# Side-chain swaps in a minibinder against an arginine repressor

The binder covered a largely nonpolar surface on an arginine repressor from Actinomycetota, formed by two helices and neighbouring loops and bordered by charged residues. All structures and outcomes here came from computer prediction, and none was measured in a laboratory.

Target sequence: MGEWVVEIGVSGNIVMMRTPPGSAHVVASALDRAGLESVLGTVAGDDTVMVVASHTWSGKDLSESLRELSGLEQ

Starting binder: HHELRRLRRLLERLPEVGDREAYMYISFLLGLIRKEIRNNEKRLKKLEKSGGDNKKEKKKIKKKIKKLKKKYQIEMAEAMEEIEEILEAA

The two are predicted to dock like this:
């Protein structure tokens, strides 16, 4: 996991990202700013970001992409 | 490349001045865009190798890649300006 992504889960078209406390807005803002076609939108709490995948993507595919990007822990 | 190396050097200085939030935001944003570019480039290569009539699909993907590369350049330039302001104020 990267320093700002603790855990990533998926349910259908929804990807749940866990962040350190107080950091969810940073991750959600970057996702919104990137304007990816794969992302329909995001909702951020304090340590959780709900990412809704676009129609043509599965949540699994999106979660794998996000995990790869943030998974420099390997 | 000049611009990428300069960006990396500036970006890595943000933790030194205690601005980890800016470091995280900029790193993730640019990473997201670059990953999307790579994903679409892979899709284009697959279409170019396949037979059949897929001219419309290839054109659509080429347009996406061009748009994403333009966005990446804009975001990189804005990020470097923002980082320089942060470092100057610190």
């Amino acid at each position: 996991m990267g320093e700002w992504v603790v855990e990533i889960g998926v349910s259908g078209n929804i990807v749940m990202m866990r962040t350190p406390p107080g950091s969810a807005h940073v991750v959600a803002s970057a996702l919104d700013r990137a304007g990816l076609e794969s992302v329909l939108g995001t909702v951020a709490g304090d340590d959780t970001v709900m990412v809704v995948a676009s129609h043509t993507w599965s949540g699994k595919d999106l979660s794998e992409s996000l995990r790869e990007l943030s998974g420099l822990e390997q | 490349h000049h611009e990428l190396r300069r960006l990396r050097r500036l970006l890595e200085r943000l933790p030194e001045v205690g601005d980890r939030e800016a470091y995280m935001y900029i790193s993730f944003l640019l990473g997201l865009i670059r990953k999307e570019i790579r994903n679409n480039e892979k899709r284009l290569k697959k279409l170019e190798k396949s037979g059949g009539d897929n001219k419309k699909e290839k054109k659509k993907i080429k347009k996406k890649i061009k748009k994403l590369k333009k966005k990446y350049q804009i975001e990189m330039a804005e990020a470097m300006e923002e980082i320089e302001e942060i470092l100057e104020a610190a």

The binder's second helix lay across this surface, with Phe28 and Leu32 against the target's Ala30, Leu31 and Leu69, while its third helix reached the target's Arg33. Each candidate was compared with the parent, the best design at that point.

## E21H/N40F

In the binder's second helix, Glu21 hydrogen-bonded to the target's His25 and rested on Val26, while Asn40 had no lasting contact. The candidate came out ahead in the prediction and became the parent. His21 kept the Val26 contact and bonded to the target's Ser23, and Phe40 lay against its Glu37. The added packing may have helped, but neither swap was tested alone.

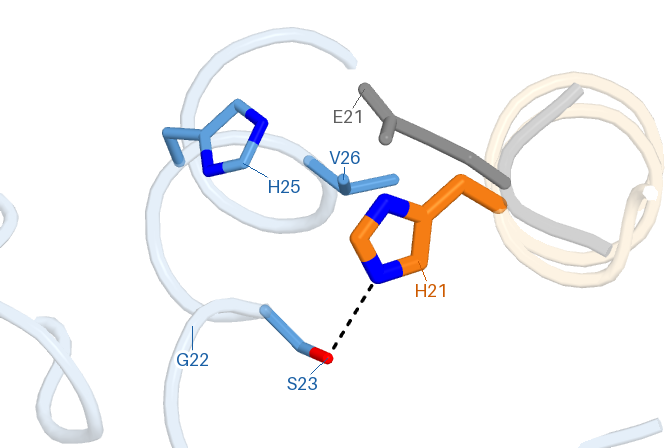
E21H beside the target's Gly22, Ser23, His25 and Val26, with the old side chain gray, the new one orange and target residues blue. Only one of the repeated predictions is pictured each time, with dashes for its possible hydrogen bonds; the text follows the consensus of the predictions, so the two can differ.

## Y25M

The binder's Tyr25 covered Val26, Ser29 and Ala30 on one target helix. Methionine in its place was predicted to impair binding severely, and the swap was dropped. No reliable pose emerged, suggesting that a flexible chain could not replace the broad, rigid ring.

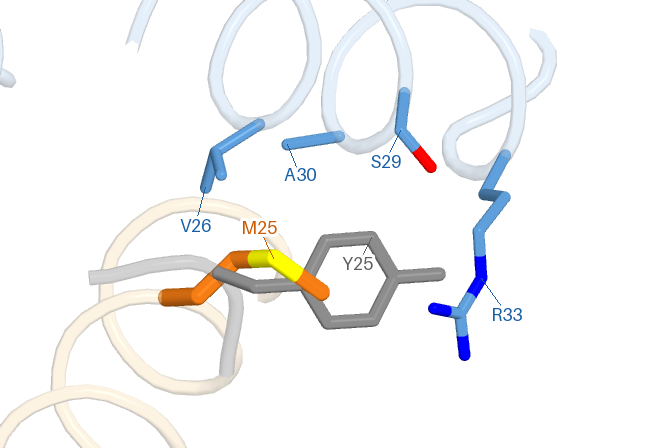
Y25M with the target's Val26, Ser29, Ala30 and Arg33.

## G31A

Gly31, midway along the binder's second helix, only grazed the target's Leu69. Alanine was predicted to improve binding and was carried forward. It also barely reached Leu69, so contacts did not explain the gain. Alanine's greater preference for helices may have steadied the binding helix.

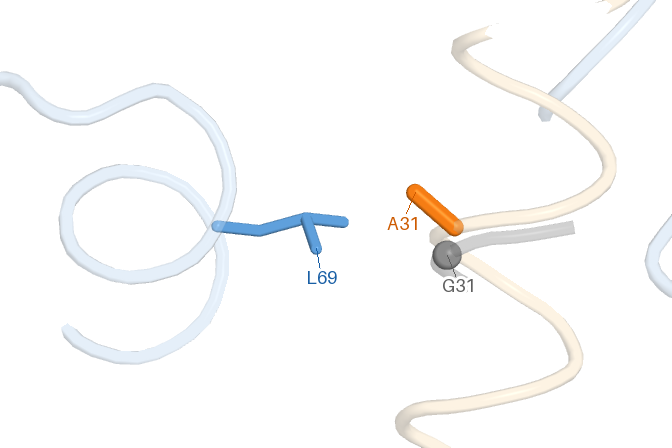
G31A near the target's Leu69.

## S27R/E36Q

The binder's Ser27 rested on the target's Trp4. Its Glu36 touched the target's Leu36 and bonded to the backbone of Glu37, despite their like charges. This candidate came out behind the parent in the prediction. Arg27 left Trp4 and only brushed the target's Glu73, while Gln36 kept Leu36 but lost the backbone bond. Either loss could have outweighed the relief from charge repulsion.

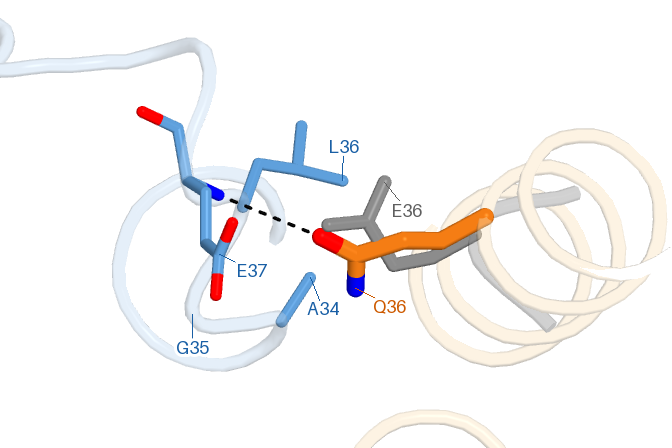
E36Q alongside the target's Ala34, Gly35, Leu36 and Glu37.

## R43K/K71E

The binder's Arg43 formed a salt bridge with the target's Glu37. Lys71, on the third helix, touched the target's Ala34 and bonded to the backbone of Arg33, close to that residue's positive charge. The pair was predicted to impair binding and was discarded. Neither new residue held a contact. Glutamate might seem a natural partner for Arg33, but it cannot donate a hydrogen bond to a backbone carbonyl as lysine can.

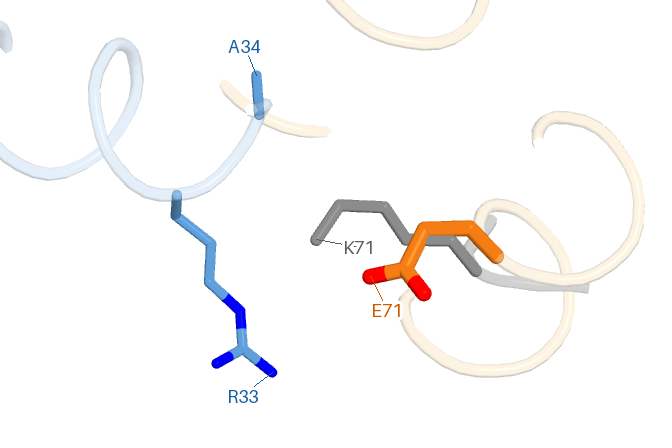
K71E with the target's Arg33 and Ala34.

## Y25F/E36Q

These swaps removed the hydroxyl from the binder's Tyr25, then lying on the target's Ser29 and Ala30, and the charge from Glu36, which touched the target's Leu36 and Glu37. In the prediction, the candidate fell behind. Phe25 kept the ring's contacts and added the target's Val26 and Arg33, but Gln36 again lacked the backbone bond. E36Q was thus a plausible culprit, though it was never isolated.

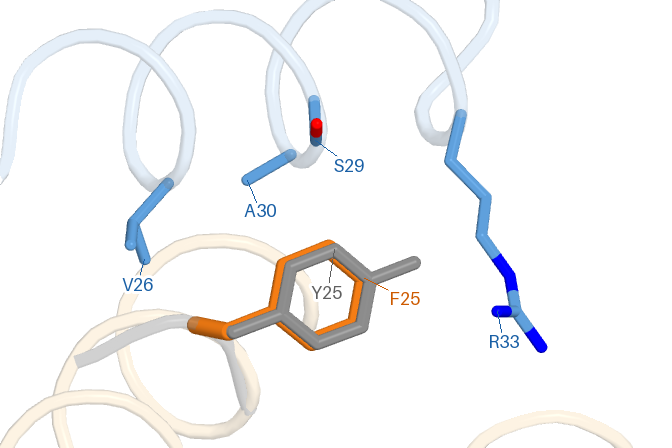
Y25F against the target's Val26, Ser29, Ala30 and Arg33.

## L4E/K35L

Leu4, on the binder's first helix, had no persistent target contact. The binder's Lys35 lay against the target's Ser65 and Leu69 and formed a salt bridge with Glu68. Together the swaps were predicted to improve binding, and this candidate became the parent. Glu4 stayed off the interface, Leu35 packed against Glu68 and Leu69, and the binder's Asn39 gained a hydrogen bond to Ser65. Nonpolar packing may have been worth more than an exposed salt bridge, although L4E could also have contributed.

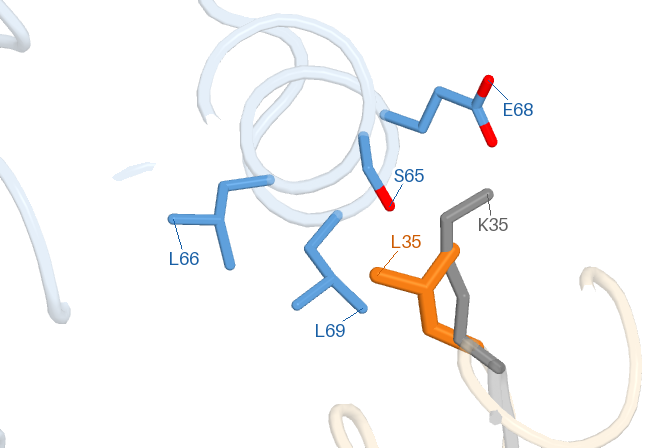
K35L beside the target's Ser65, Leu66, Glu68 and Leu69.

## L35I/K42F

The binder's new Leu35 touched the target's Glu68 and Leu69, and its Lys42 skimmed Glu68. The candidate came out far behind in the prediction. Ile35 retained only Leu69, Phe42 found no partner, and the binder's Ser27 and Ala31 lost contact with the target's Trp4. Isoleucine branches close to the backbone and may have fitted poorly, but its effect could not be separated from that of K42F.

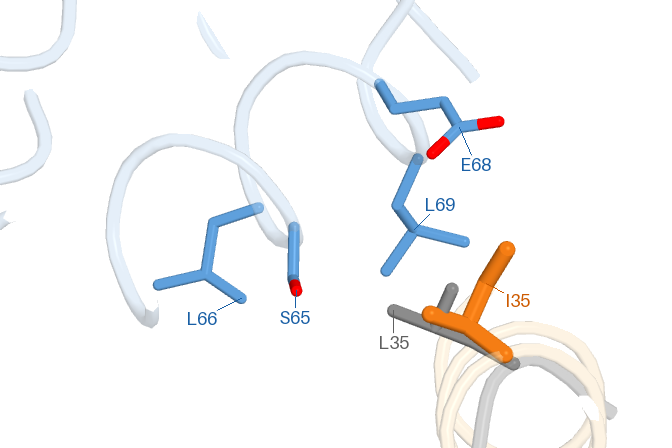
L35I with the target's Ser65, Leu66, Glu68 and Leu69.

## F28W

The binder's Phe28 sat among the target's Trp4, Val27, Ala30 and Leu31. Enlarging it to tryptophan was predicted to impair binding sharply. Trp28 kept Val27 and reached the target's Val5, Met17 and Leu69, but left the other three partners. The larger ring probably did not fit the same hollow and disturbed the packing around Trp4.

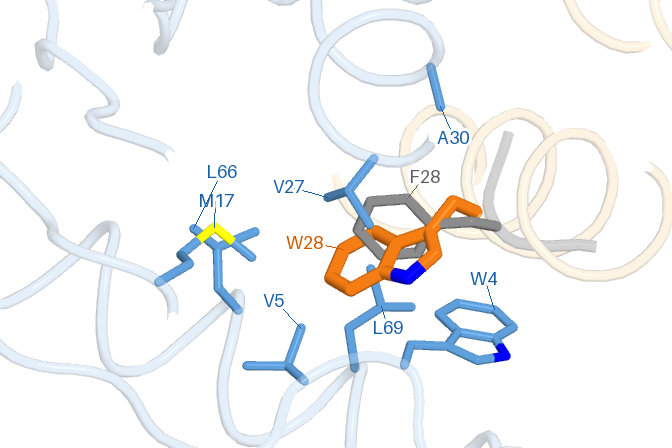
F28W among the target's Trp4, Val5, Met17, Val27, Ala30, Leu66 and Leu69.

## L32K

The binder's Leu32 occupied the middle of the interface, touching the target's Ala30, Leu31, Ala34, Leu36 and Leu69. With lysine there, the design came out far behind in the prediction. The complex could not be placed with confidence, probably because burying a charge among nonpolar side chains is costly.

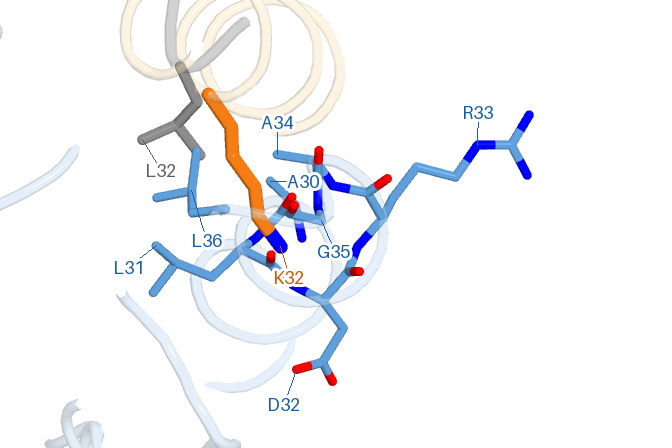
L32K, laid onto the parent's pose, with target residues Ala30 through Leu36.

## H21L/L35M

The binder's His21 now bonded to the backbone of the target's Gly22 and touched Val26, while Leu35 rested on the target's Glu68 and Leu69. Changing both was predicted to impair binding. Leu21 could form no side-chain hydrogen bond and hardly reached Val26. Met35 shifted to the target's Ser65, Leu66 and Leu69, and contacts with its Trp4 thinned. Either swap could have been responsible.

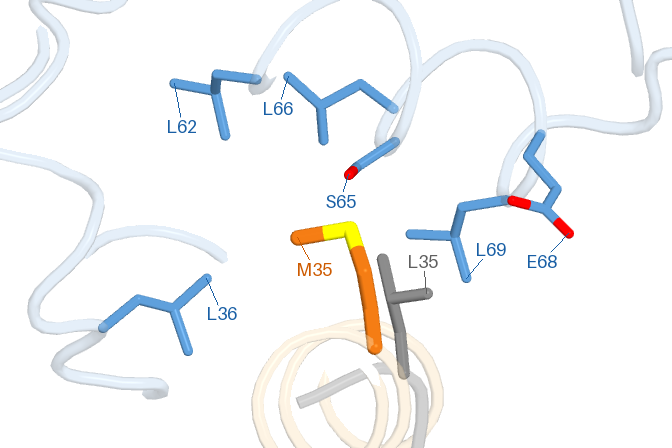
L35M near the target's Leu36, Leu62, Ser65, Leu66, Glu68 and Leu69.

## H21V/N39L

Here two binder residues became nonpolar: His21, bonded to the target's Gly22, and Asn39, bonded to its Ser65. The prediction put this candidate far behind the parent. Val21 still touched the target's Val26 and Leu39 reached its Trp57, but both hydrogen bonds were gone. Polar anchors near the two ends of the contact may have helped position the helix.

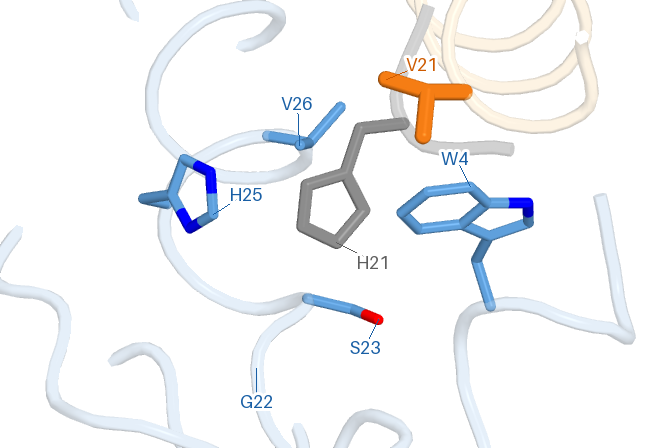
H21V with the target's Trp4, Gly22, Ser23, His25 and Val26.

## A31N/R43K

In the parent, Ala31 touched the target's Trp4 and Arg43 paired with its Glu37. These swaps were predicted to impair binding and were not kept. Asn31 only grazed the target's Leu69, and Lys43 again failed to hold the salt bridge. Asparagine, like glycine, favors helices less than alanine does, which may have added to that loss.

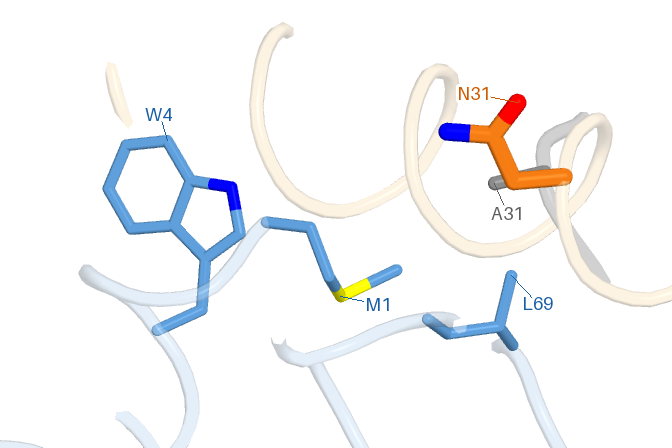
A31N near the target's Met1, Trp4 and Leu69.

## R38K

The binder's Arg38 made only marginal contact with the target's Glu68. The lysine candidate came out behind in the prediction. Lys38 had no stable contact, and the binder's Ala31 left the target's Trp4. Arginine's longer reach may have mattered, but such small differences gave no clear explanation.

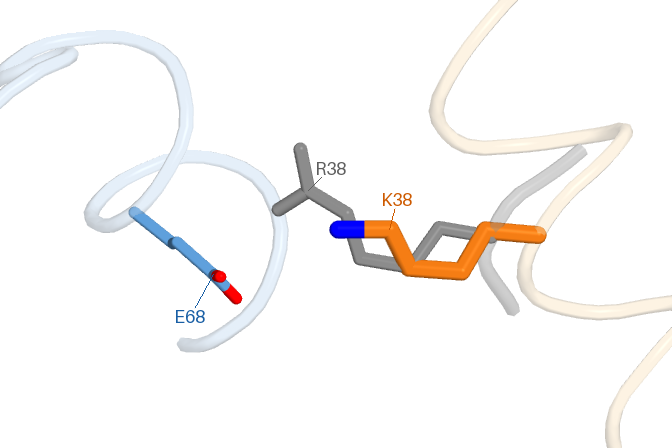
R38K near the target's Glu68.

## Y23D/L35H

The binder's Tyr23 brushed the target's Met1 and Glu3, while Leu35 lay on its Glu68 and Leu69. The two swaps were predicted to impair binding. Asp23 made no lasting contact. His35 kept both of leucine's partners and bonded to the target's Ser65, but the binder's Asn39 lost its own bond to that serine. One hydrogen bond apparently just replaced another, and a negative charge near Glu3 may have been unfavorable.

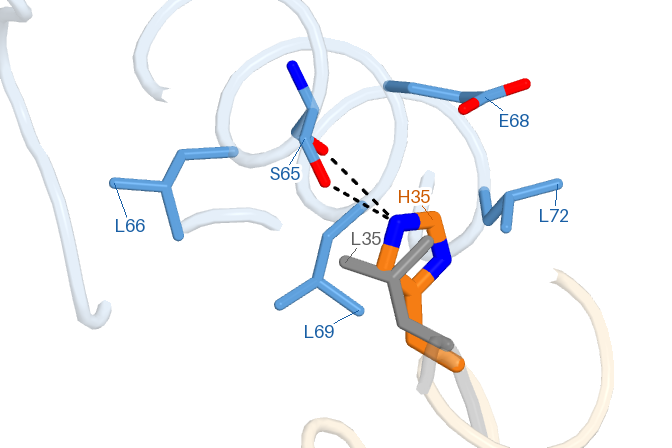
L35H beside the target's Ser65, Leu66, Glu68, Leu69 and Leu72.

## L32I/E75R

The binder's Leu32 filled the central nonpolar patch, and its Glu75 formed a salt bridge with the target's Arg33. This candidate finished far behind in the prediction. Ile32 touched the same residues as leucine, whereas Arg75 bonded to the backbone of Arg33 and placed like charges together. Repulsion was a likely cause, although isoleucine's different shape could have contributed.

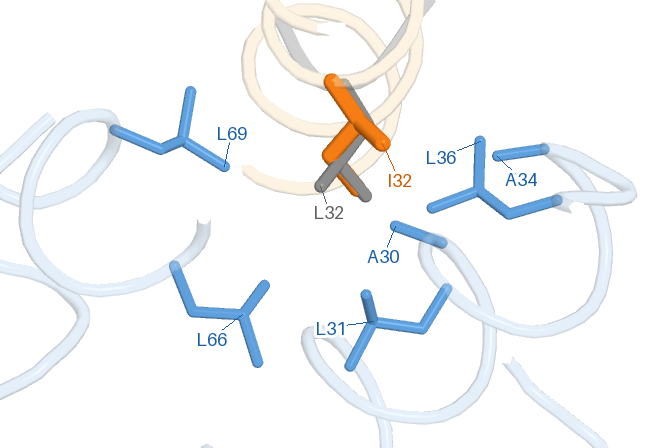
L32I among the target's Ala30, Leu31, Ala34, Leu36, Leu66 and Leu69.

## L32M

This swap changed only the binder's Leu32, seated between the target's Ala30, Leu31, Ala34, Leu36 and Leu69. It was predicted to impair binding greatly. Met32 reached the target's Leu66 but left both alanines, and the binder lost contacts with the target's Trp4 and Glu37. The site appeared to need leucine's shape as well as its nonpolar character.

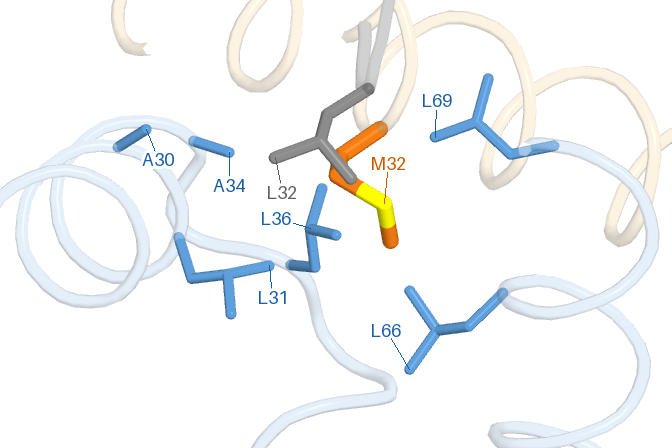
L32M among the target's Ala30, Leu31, Ala34, Leu36, Leu66 and Leu69.

## The best design

The best design carried L4E/E21H/G31A/K35L/N40F. It came out far ahead of the starting binder in the prediction, and its interface was modelled with confidence.

Final binder: HHEERRLRRLLERLPEVGDRHAYMYISFLLALIRLEIRNFEKRLKKLEKSGGDNKKEKKKIKKKIKKLKKKYQIEMAEAMEEIEEILEAA

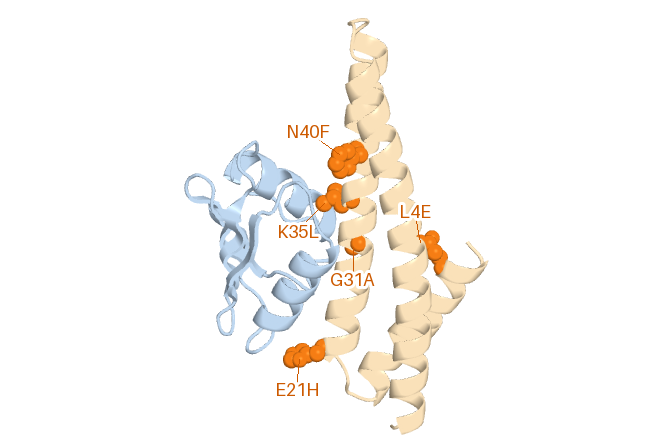
The final complex, with the target pale blue, the binder pale orange and side chains that differ from the start as orange spheres.

## What the target wants from a binder

The predictions favored a helix with a closely fitted nonpolar face. The clearest evidence came from single swaps in the binder, which supported an aromatic ring at position 25 over the target's Ser29 and Ala30, phenylalanine at 28 beside its Trp4 and Val27, and leucine at 32 between its two helices. Alanine was preferred to glycine at binder position 31, and arginine to lysine at 38.

Evidence for the rim came from paired swaps and was less certain. It favored the binder's Leu35 against the target's Leu69, and Phe40 against its Glu37. It also favored hydrogen bonds from the binder's Ser27 to the target's Trp4 and from Asn39 to Ser65, with His21, Glu36 and Lys71 bonding to the target's backbone. The preferred charges were binder Arg43 opposite target Glu37, and binder Glu75 opposite target Arg33.

The changes to avoid, according to the predictions, were a charge or methionine at binder position 32, a larger ring at 28, loss of the ring at 25, and probably removal of the rim's hydrogen bonds and salt bridges without compensating packing.